# Reading a nanobody's interface with HutX

The starting design was a nanobody (VHH) modelled against HutX, a heme utilization carrier protein from Pasteurellaceae. It sat with CDR1, CDR2 and part of its framework along a helix near the target's N-terminus, while CDR3 reached across the neighbouring strands and loops.

Target sequence: MHTLKQQIADYIAQNPLSITLEMAEHFQQPEGNILCALPEEFVRIFSAERAVEIMTEISEWGTFTTIIEKEGSIFEIKDRFPTGMVGRGYYNLNMKDNEGTLHGHLKLSNLAQIAFVSLPFRGKESYNIAFIANNGQTIFKVYLGRDEQRQLFPHQVEKFKQFI

Starting nanobody: QVQLQESGGGLVQAGGSLRLSCTTSGFTSGIWALSWFRQAPGEEREFVGAIKTKDGITYYADSVKGRFTISRDNAKNTFYLQMNSLKTEDTAVYYCAASVTNRKENTARQYWGQGTQVTVSS

A model of the two together, with the target as the first chain:
Amino acid sequence: MHTLKQQIADYIAQNPLSITLEMAEHFQQPEGNILCALPEEFVRIFSAERAVEIMTEISEWGTFTTIIEKEGSIFEIKDRFPTGMVGRGYYNLNMKDNEGTLHGHLKLSNLAQIAFVSLPFRGKESYNIAFIANNGQTIFKVYLGRDEQRQLFPHQVEKFKQFI
Amino acid sequence: QVQLQESGGGLVQAGGSLRLSCTTSGFTSGIWALSWFRQAPGEEREFVGAIKTKDGITYYADSVKGRFTISRDNAKNTFYLQMNSLKTEDTAVYYCAASVTNRKENTARQYWGQGTQVTVSS
Repeated sequence: MHTLKQQIADYIAQNPLSITLEMAEHFQQPEGNILCALPEEFVRIFSAERAVEIMTEISEWGTFTTIIEKEGSIFEIKDRFPTGMVGRGYYNLNMKDNEGTLHGHLKLSNLAQIAFVSLPFRGKESYNIAFIANNGQTIFKVYLGRDEQRQLFPHQVEKFKQFI
Repeated sequence: QVQLQESGGGLVQAGGSLRLSCTTSGFTSGIWALSWFRQAPGEEREFVGAIKTKDGITYYADSVKGRFTISRDNAKNTFYLQMNSLKTEDTAVYYCAASVTNRKENTARQYWGQGTQVTVSS
């Protein structure tokens, strides 16, 4: 009998072009459970206590692709990650930005973990920061952005690599 | 400079054997897994087999299980695909690939070789 972590490592070795949403479907697990069970070479896990620090930090990194998946539907926001303010148990996104970015309210008590994910996307170098709920579902992911030539921004990659 | 280079391809009669080699060089970070893929004309690239470097566990596609064997020679930075009982259906370009991680830099990348032709005749 193999642990989920071992099963995922075996799957990646056999399916190097797979993505974590496909692994979630294959293993019948919430995507956040897949992310937390990735081999250590592909993921760094941070406490939800650092959520405001992380969201504040990345709001200064420039353009991302933010992904929200719900019931197989995928929404993409290509913009800066907004600044926010804590209030009434939420991190309130875009209270000051006012420029057509993501606006909303992130319930902080529902956050379990934040994952910095270094995993190629369809074989292409890719990095994301995933916000994982208490029930193991991914609330959203923030993928490092790409320029018009579809190349990662070097300053974002540097900041991602160095975050501890 | 990271490089993967395949060798050992060629023409062989059905029922015969070939051994493919993949030499790895220029890797300053950890190879997490080494794998073989193949692509027949007009087909998508398909998985053949892999080895995880940490534990040495191997995996094979159902179509080749029992006939193909993966092994490594760490001293030579080479891994192999031993192909026995070859069938005409095994005709393809064979590619080696490496999944490479760098925990110091928190990066993960995938590299591919140029491919080597294997032709199995009746």

However believable they look, the structures and binding effects here were all computed, and none was measured. Numbering is sequential along each chain and follows no antibody scheme. Each variant was compared with its parent, meaning the best design up to that point.

## The N-terminal helix and the CDR3 loop

The first variant was W32K+Y59M. In CDR1, W32 lay against target A9, I12, A13, E41 and F42. In CDR2, Y59 rested on target D10, A13 and Q14 and hydrogen-bonded to that aspartate. Under this pair, predicted affinity moved sharply downward, and no reliable binding pose emerged. Lysine was probably a poor substitute for a broad ring on a largely nonpolar patch, although methionine may have contributed.

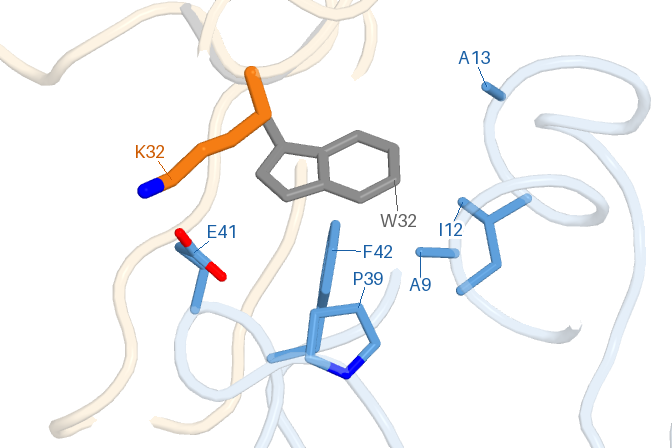
W32K laid onto the parent's pose beside target A9, I12, A13 and F42, with the old side chain gray, the new one orange and target residues blue. In every panel, a dashed line is a polar contact in that particular model; some don't hold up in repeat predictions, and the text doesn't count them.

R103H+N106S changed CDR3, where R103 formed a salt bridge with target E40 and N106 hydrogen-bonded to target R44, S118 and the backbone of K161. If these substitutions were made, the prediction ran, the nanobody would bind far worse. It could not be placed with confidence. Both replacements were shorter, and histidine is mostly neutral, so the polar links may have been lost.

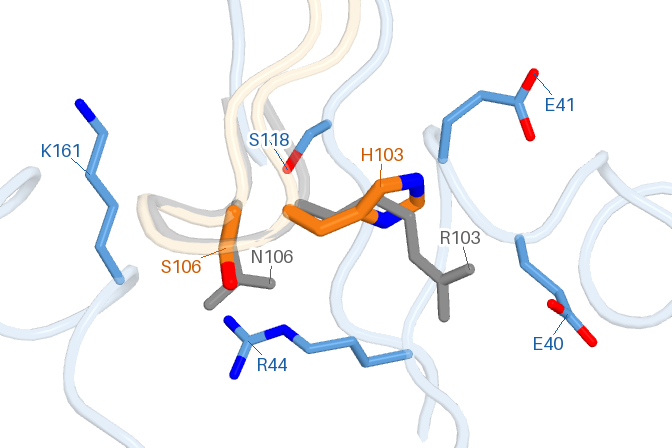
R103H+N106S with target E40, E41, R44, S118 and K161.

Y59F+T107S removed the hydroxyl that Y59 offered to target D10 and a methyl from T107, which touched target Y127 and K161. It seemed from the modelling that this left affinity higher, and the variant became the parent. F59 kept the ring's contacts, so the hydrogen bond looked dispensable. S107 touched only target Y127, and binder R109 now lay near the similarly charged target K161. These contacts did not explain the gain.

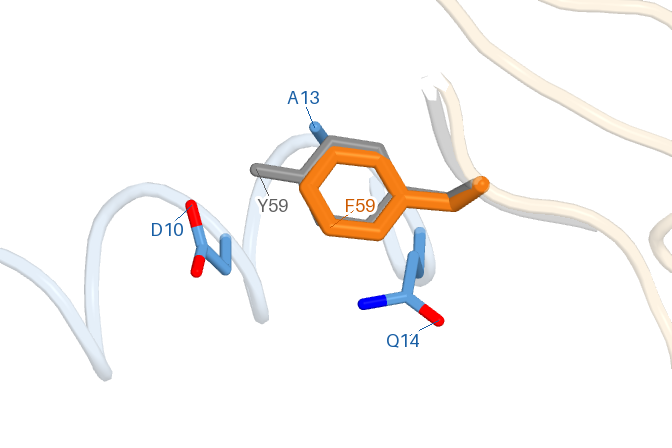
Y59F beside target D10, A13 and Q14.

A108M+R109D enlarged an alanine seated on target F42 and S118 and reversed the charge that paired with target E125. In all probability, going by the prediction, it left the nanobody binding much less tightly. No dependable complex was found. Aspartate would be expected to repel the target glutamate, and methionine may not have had room.

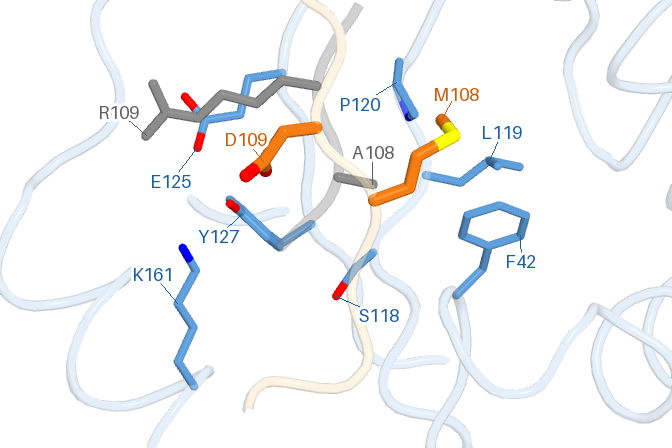
A108M+R109D among target F42, S118, E125 and their neighbours.

In K52R+Q110E, the original lysine formed a salt bridge with target D10 and leaned on target A13, while the glutamine touched target G123. Computed against the parent, the outcome was negative for binding. R52 kept the salt bridge but lost the alanine contact, and E110 lay against target P16 and P120. Placing a carboxylate between nonpolar proline rings may have added to the cost of the lost packing.

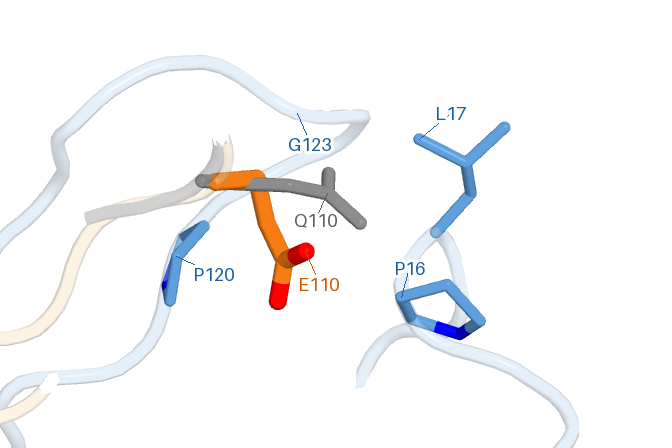
Q110E with target P16, L17, P120 and G123.

## Around target A13, F42 and K161

A50V+S107T enlarged a CDR2 alanine that only grazed target A13 and restored threonine where serine touched target Y127. Under these substitutions, modelled affinity fell steeply, with no trustworthy pose. Since the starting design had accommodated T107, suspicion fell mainly on the branched valine, which may have crowded the target helix.

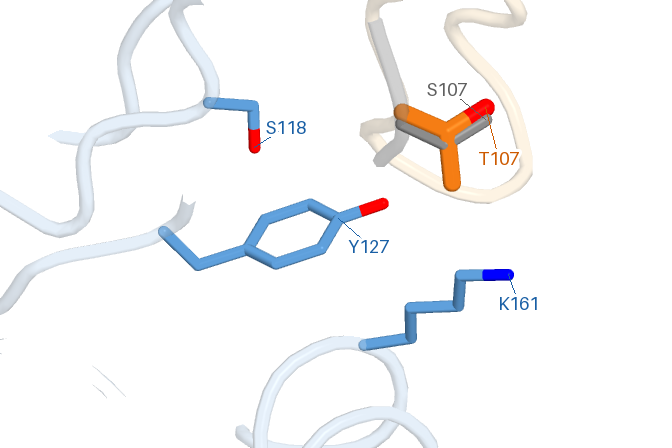
S107T near target S118, Y127 and K161.

A33V+T101H altered a CDR1 alanine in marginal contact with target A13 and a CDR3 threonine resting on target E41 and F42. If both changes were made, the nanobody was expected to bind much worse. Its position on the target became uncertain. Each substitution added bulk, so crowding was plausible at either site.

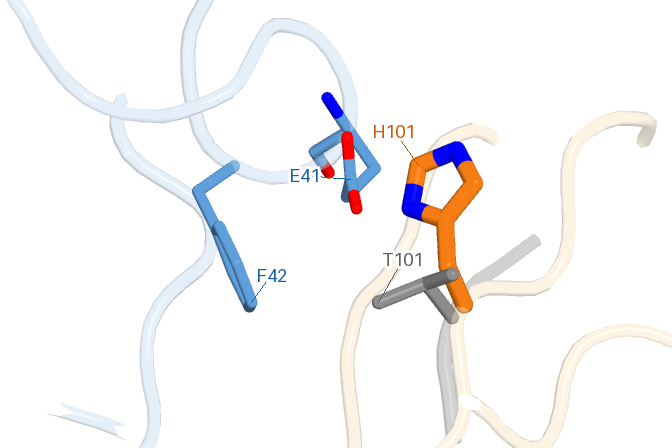
T101H beside target E41 and F42.

N106Y+S107P replaced the asparagine bonded to target R44, S118 and K161, along with the serine against target Y127. It appeared that this left predicted affinity far lower. Y106 only brushed target K161, P107 met target E125, and binder A108 picked up target Y127. Binder R103 also lost its contacts with target E40 and E41, salt bridge included. Proline restricts the backbone and may have reshaped the loop, so this said little about whether a ring could suit position 106.

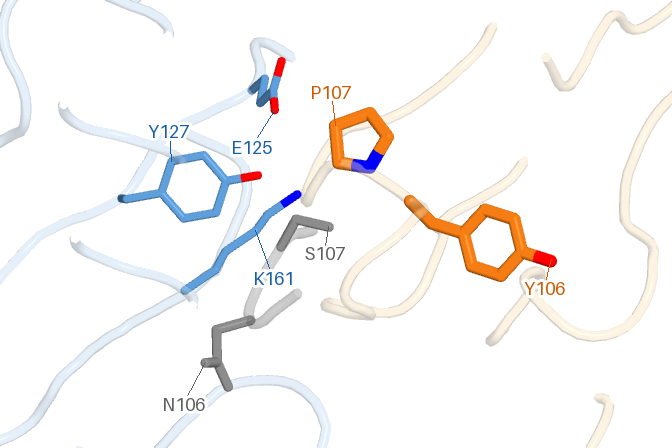
N106Y+S107P with target E125, Y127 and K161, the parent laid onto the new pose.

E105Y+R109I removed the CDR3 charges that paired with target K161 and E125, respectively. Probably, as modelled, this left the nanobody holding on far less tightly. No convincing pose was obtained. Neither new side chain could form a salt bridge, which suggested that at least one of those pairings mattered.

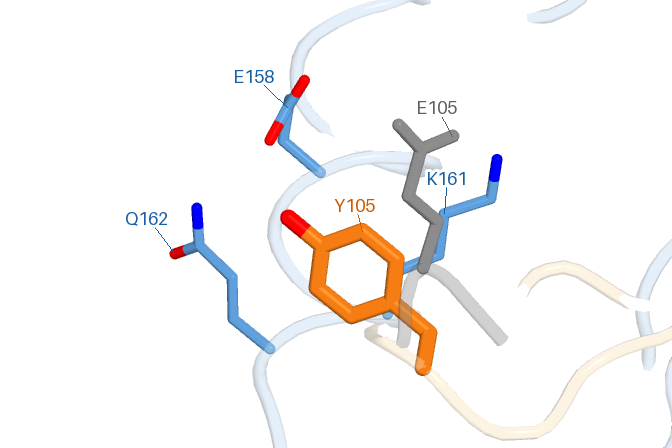
E105Y near target E158, K161 and Q162.

## The CDR1 ring and the CDR3 arginines

W32F+A33V changed adjacent CDR1 residues. In the parent, W32 spanned target A9, I12, A13, P39, E41 and F42, while A33 just reached target A13. The computed comparison was strongly negative for binding and gave no settled arrangement. A smaller ring may have failed to bridge the patch, but A33V had already appeared in a poor variant and could have been responsible.

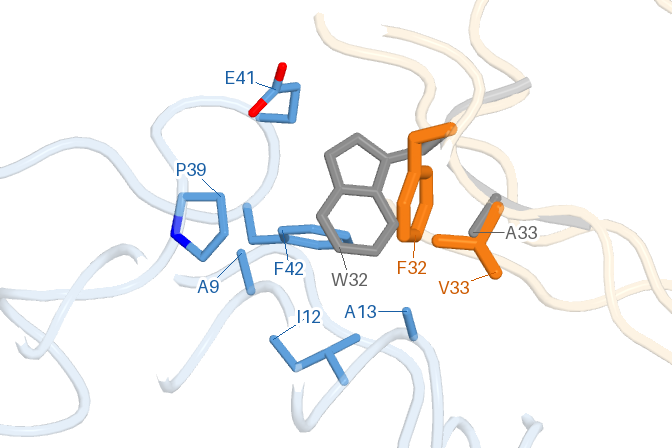
W32F+A33V laid onto the parent's pose, with target A9, I12, A13, P39, E41 and F42.

A108S+R109E added a hydroxyl to the alanine on target F42 and S118 and put an acid in place of the arginine paired with target E125. Under this combination, expected affinity dropped a long way, and the complex could not be modelled reliably. Charge repulsion was again a reasonable reading, though serine could also have been unwelcome against the target's phenyl ring.

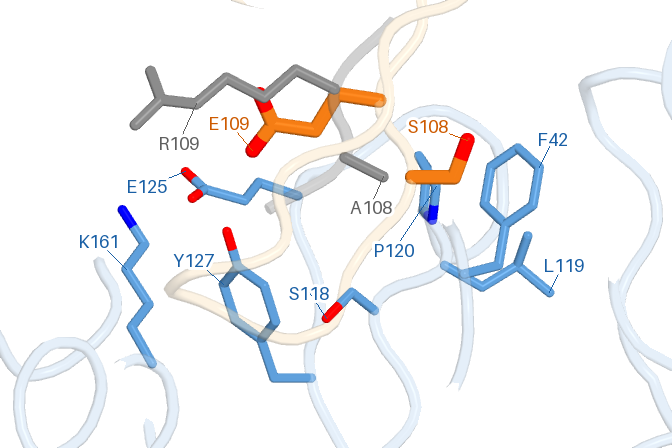
A108S+R109E laid onto the parent's pose, near target F42, S118 and E125.

A50I+R103Y replaced the alanine at the edge of target A13 and the arginine lying along target E40 and E41. With these changes made, the nanobody was predicted to bind far worse. There was no credible pose to inspect. Tyrosine could not preserve the salt bridge to target E40, and isoleucine, like valine before it, may have been too large for position 50.

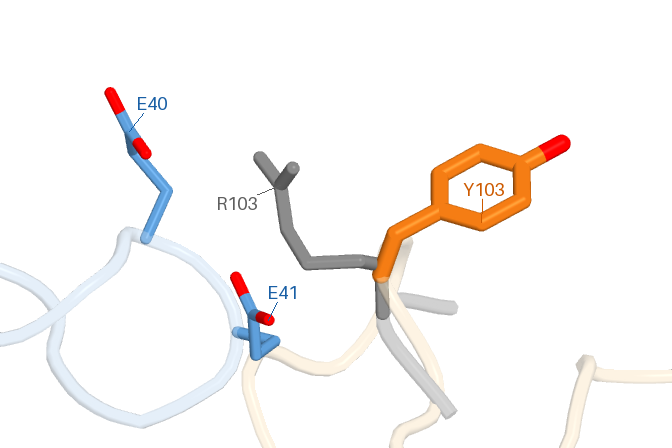
R103Y beside target E40 and E41.

W32Y+F59Y put tyrosines in place of the tryptophan spanning target I12 and F42 and the phenylalanine on target D10, A13 and Q14. The pair seemed to leave computed affinity much lower, with the binding mode unresolved. Y59 had been compatible with the starting pose, making W32Y the likelier cause. A smaller ring with a polar tip may have covered the patch poorly.

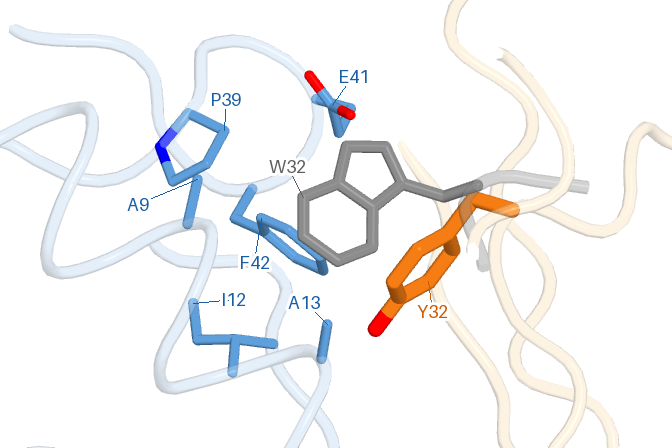
W32Y against target A9, I12, A13, P39, E41 and F42.

## The strands around target R44 and S118

N106R+R109D exchanged the asparagine bonded to target R44, S118 and K161 for a base, and the arginine paired with target E125 for an acid. Most likely, by the calculation, this left binding far looser. No pose could be trusted. In the parent's geometry each new residue would have faced a like charge, arginine near target R44 and aspartate near target E125.

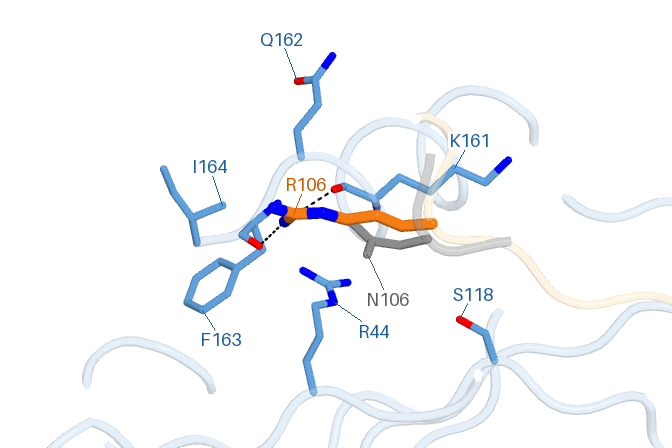
N106R with target R44, S118 and K161 through I164.

N106F+S107T replaced the same hydrogen-bonding asparagine with a phenyl ring and returned a methyl to the serine on target Y127. Computed against the parent, the result was positive for binding, and both substitutions were carried forward.

F106 nestled among target F42, V43, R44, F116, S118 and F160. It gave up the hydrogen bonds to target R44 and K161 but kept the backbone bond to target S118. T107 touched target K161, and binder A108 traded its packing on target S118 for a backbone hydrogen bond. Elsewhere, binder F59 slipped off target A13, and binder R109 was no longer close to target K161. Burying a ring among the target's phenylalanines plausibly outweighed the lost polar contacts, although its effect was not separated from the threonine's.

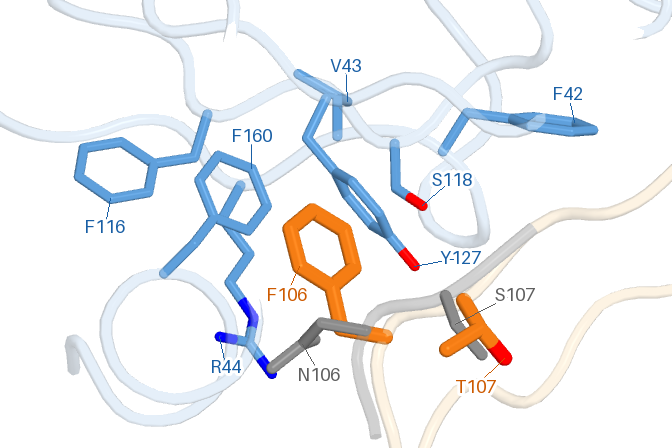
N106F+S107T among target F42, V43, R44, F116, S118, Y127 and F160.

## The loops around target P16 and P120

E105G+Q110K was made on this new parent, in which E105 paired with target K161, while Q110 touched target P16 and G123 and hydrogen-bonded to the proline's backbone. Under these substitutions, predicted affinity moved far downward, and the nanobody sat differently. G105 scarcely reached target L21 and F121, while K110 formed a hydrogen bond with target N15 and a salt bridge with target E22. Losing the original salt bridge and loosening the loop with glycine may have undermined the old pose, and the new contacts apparently did not compensate.

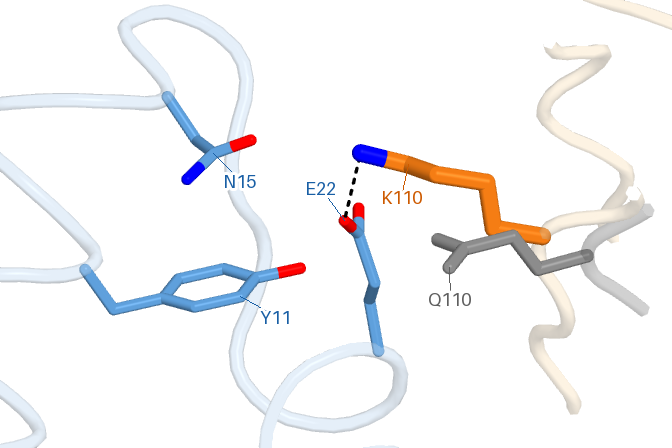
Q110K with target Y11, N15 and E22, the parent laid onto the new pose.

T101W+Q110L enlarged the threonine on target E41 and F42 and swapped the glutamine at target P16 and G123 for a nonpolar residue. If this pair was introduced, the nanobody was expected to bind worse. L110 lay on target P16, L17 and G123. W101 touched target E41 and bonded to its backbone but lost target F42. Binder S35 gained a hydrogen bond to the backbone of target A13, yet binder W32 and R103 both lost target E41, and the salt bridge from E105 to target K161 broke. The bulky tryptophan may have displaced its neighbours.

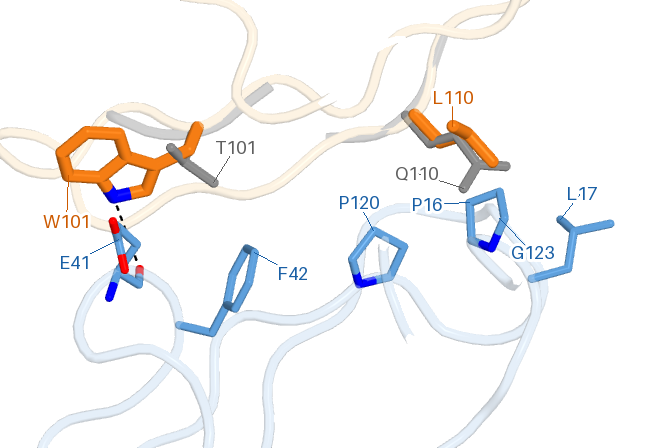
T101W+Q110L with target P16, L17, E41, F42, P120 and G123.

S99L+Q110L combined the same replacement of the glutamine at target P16 and G123 with a change to a CDR3 serine that hardly reached target P16. It seemed that this left modelled affinity higher, and the variant was kept. L99 settled against target F42 and P120, L110 again covered target P16, L17 and G123, and binder F59 regained target A13. The leucines probably helped by burying nonpolar surface that serine and glutamine had matched less well. Because L110 made the same contacts in both variants, the contrast pointed to its partner substitutions, though its own contribution remained unknown.

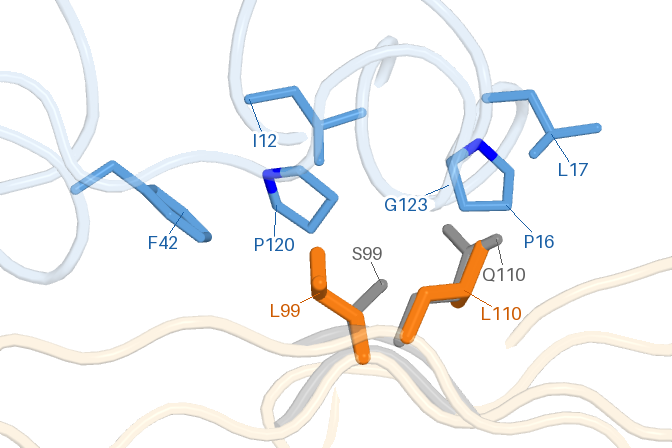
S99L+Q110L among target I12, P16, L17, F42, P120 and G123.

## The whole interface

That last variant was the best overall. It differed from the start by Y59F+S99L+N106F+Q110L, with position 107 back at threonine. Its interface was confidently modelled, and its predicted binding was far better than the starting design's.

Final nanobody: QVQLQESGGGLVQAGGSLRLSCTTSGFTSGIWALSWFRQAPGEEREFVGAIKTKDGITFYADSVKGRFTISRDNAKNTFYLQMNSLKTEDTAVYYCAALVTNRKEFTARLYWGQGTQVTVSS

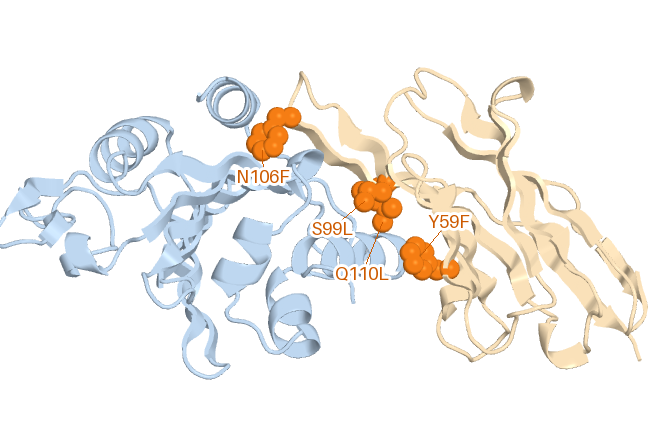
The final complex, with the target pale blue, the binder pale orange and side chains that differ from the start as orange spheres.

The predictions favored nonpolar coverage around target F42 and the nearby prolines. That meant phenylalanine at binder position 106, reaching target F116 and F160, and leucines at 99 and 110 against target P120, P16 and L17. Along the N-terminal helix, they favored tryptophan at 32, phenylalanine at 59 and small alanines at 33 and 50, with framework F37, F47 and W112 covering target P16, Q14 and L17, respectively. Binder F106 and A108 held target S118 through backbone hydrogen bonds. Around this core, binder K52, R103, E105 and R109 met opposite charges on target D10, E40, K161 and E125.

The disfavored variants replaced binder W32, enlarged positions 33, 50, 101 or 108, put glycine at 105 or proline at 107, placed a charge at 110, or removed or reversed the CDR3 charges. Substitutions always came in pairs, so each of these warnings was an inference. Taken together, the predictions favored adding hydrophobic side chains where nonpolar target surface lay within reach, while keeping the small residues small and the salt bridges intact.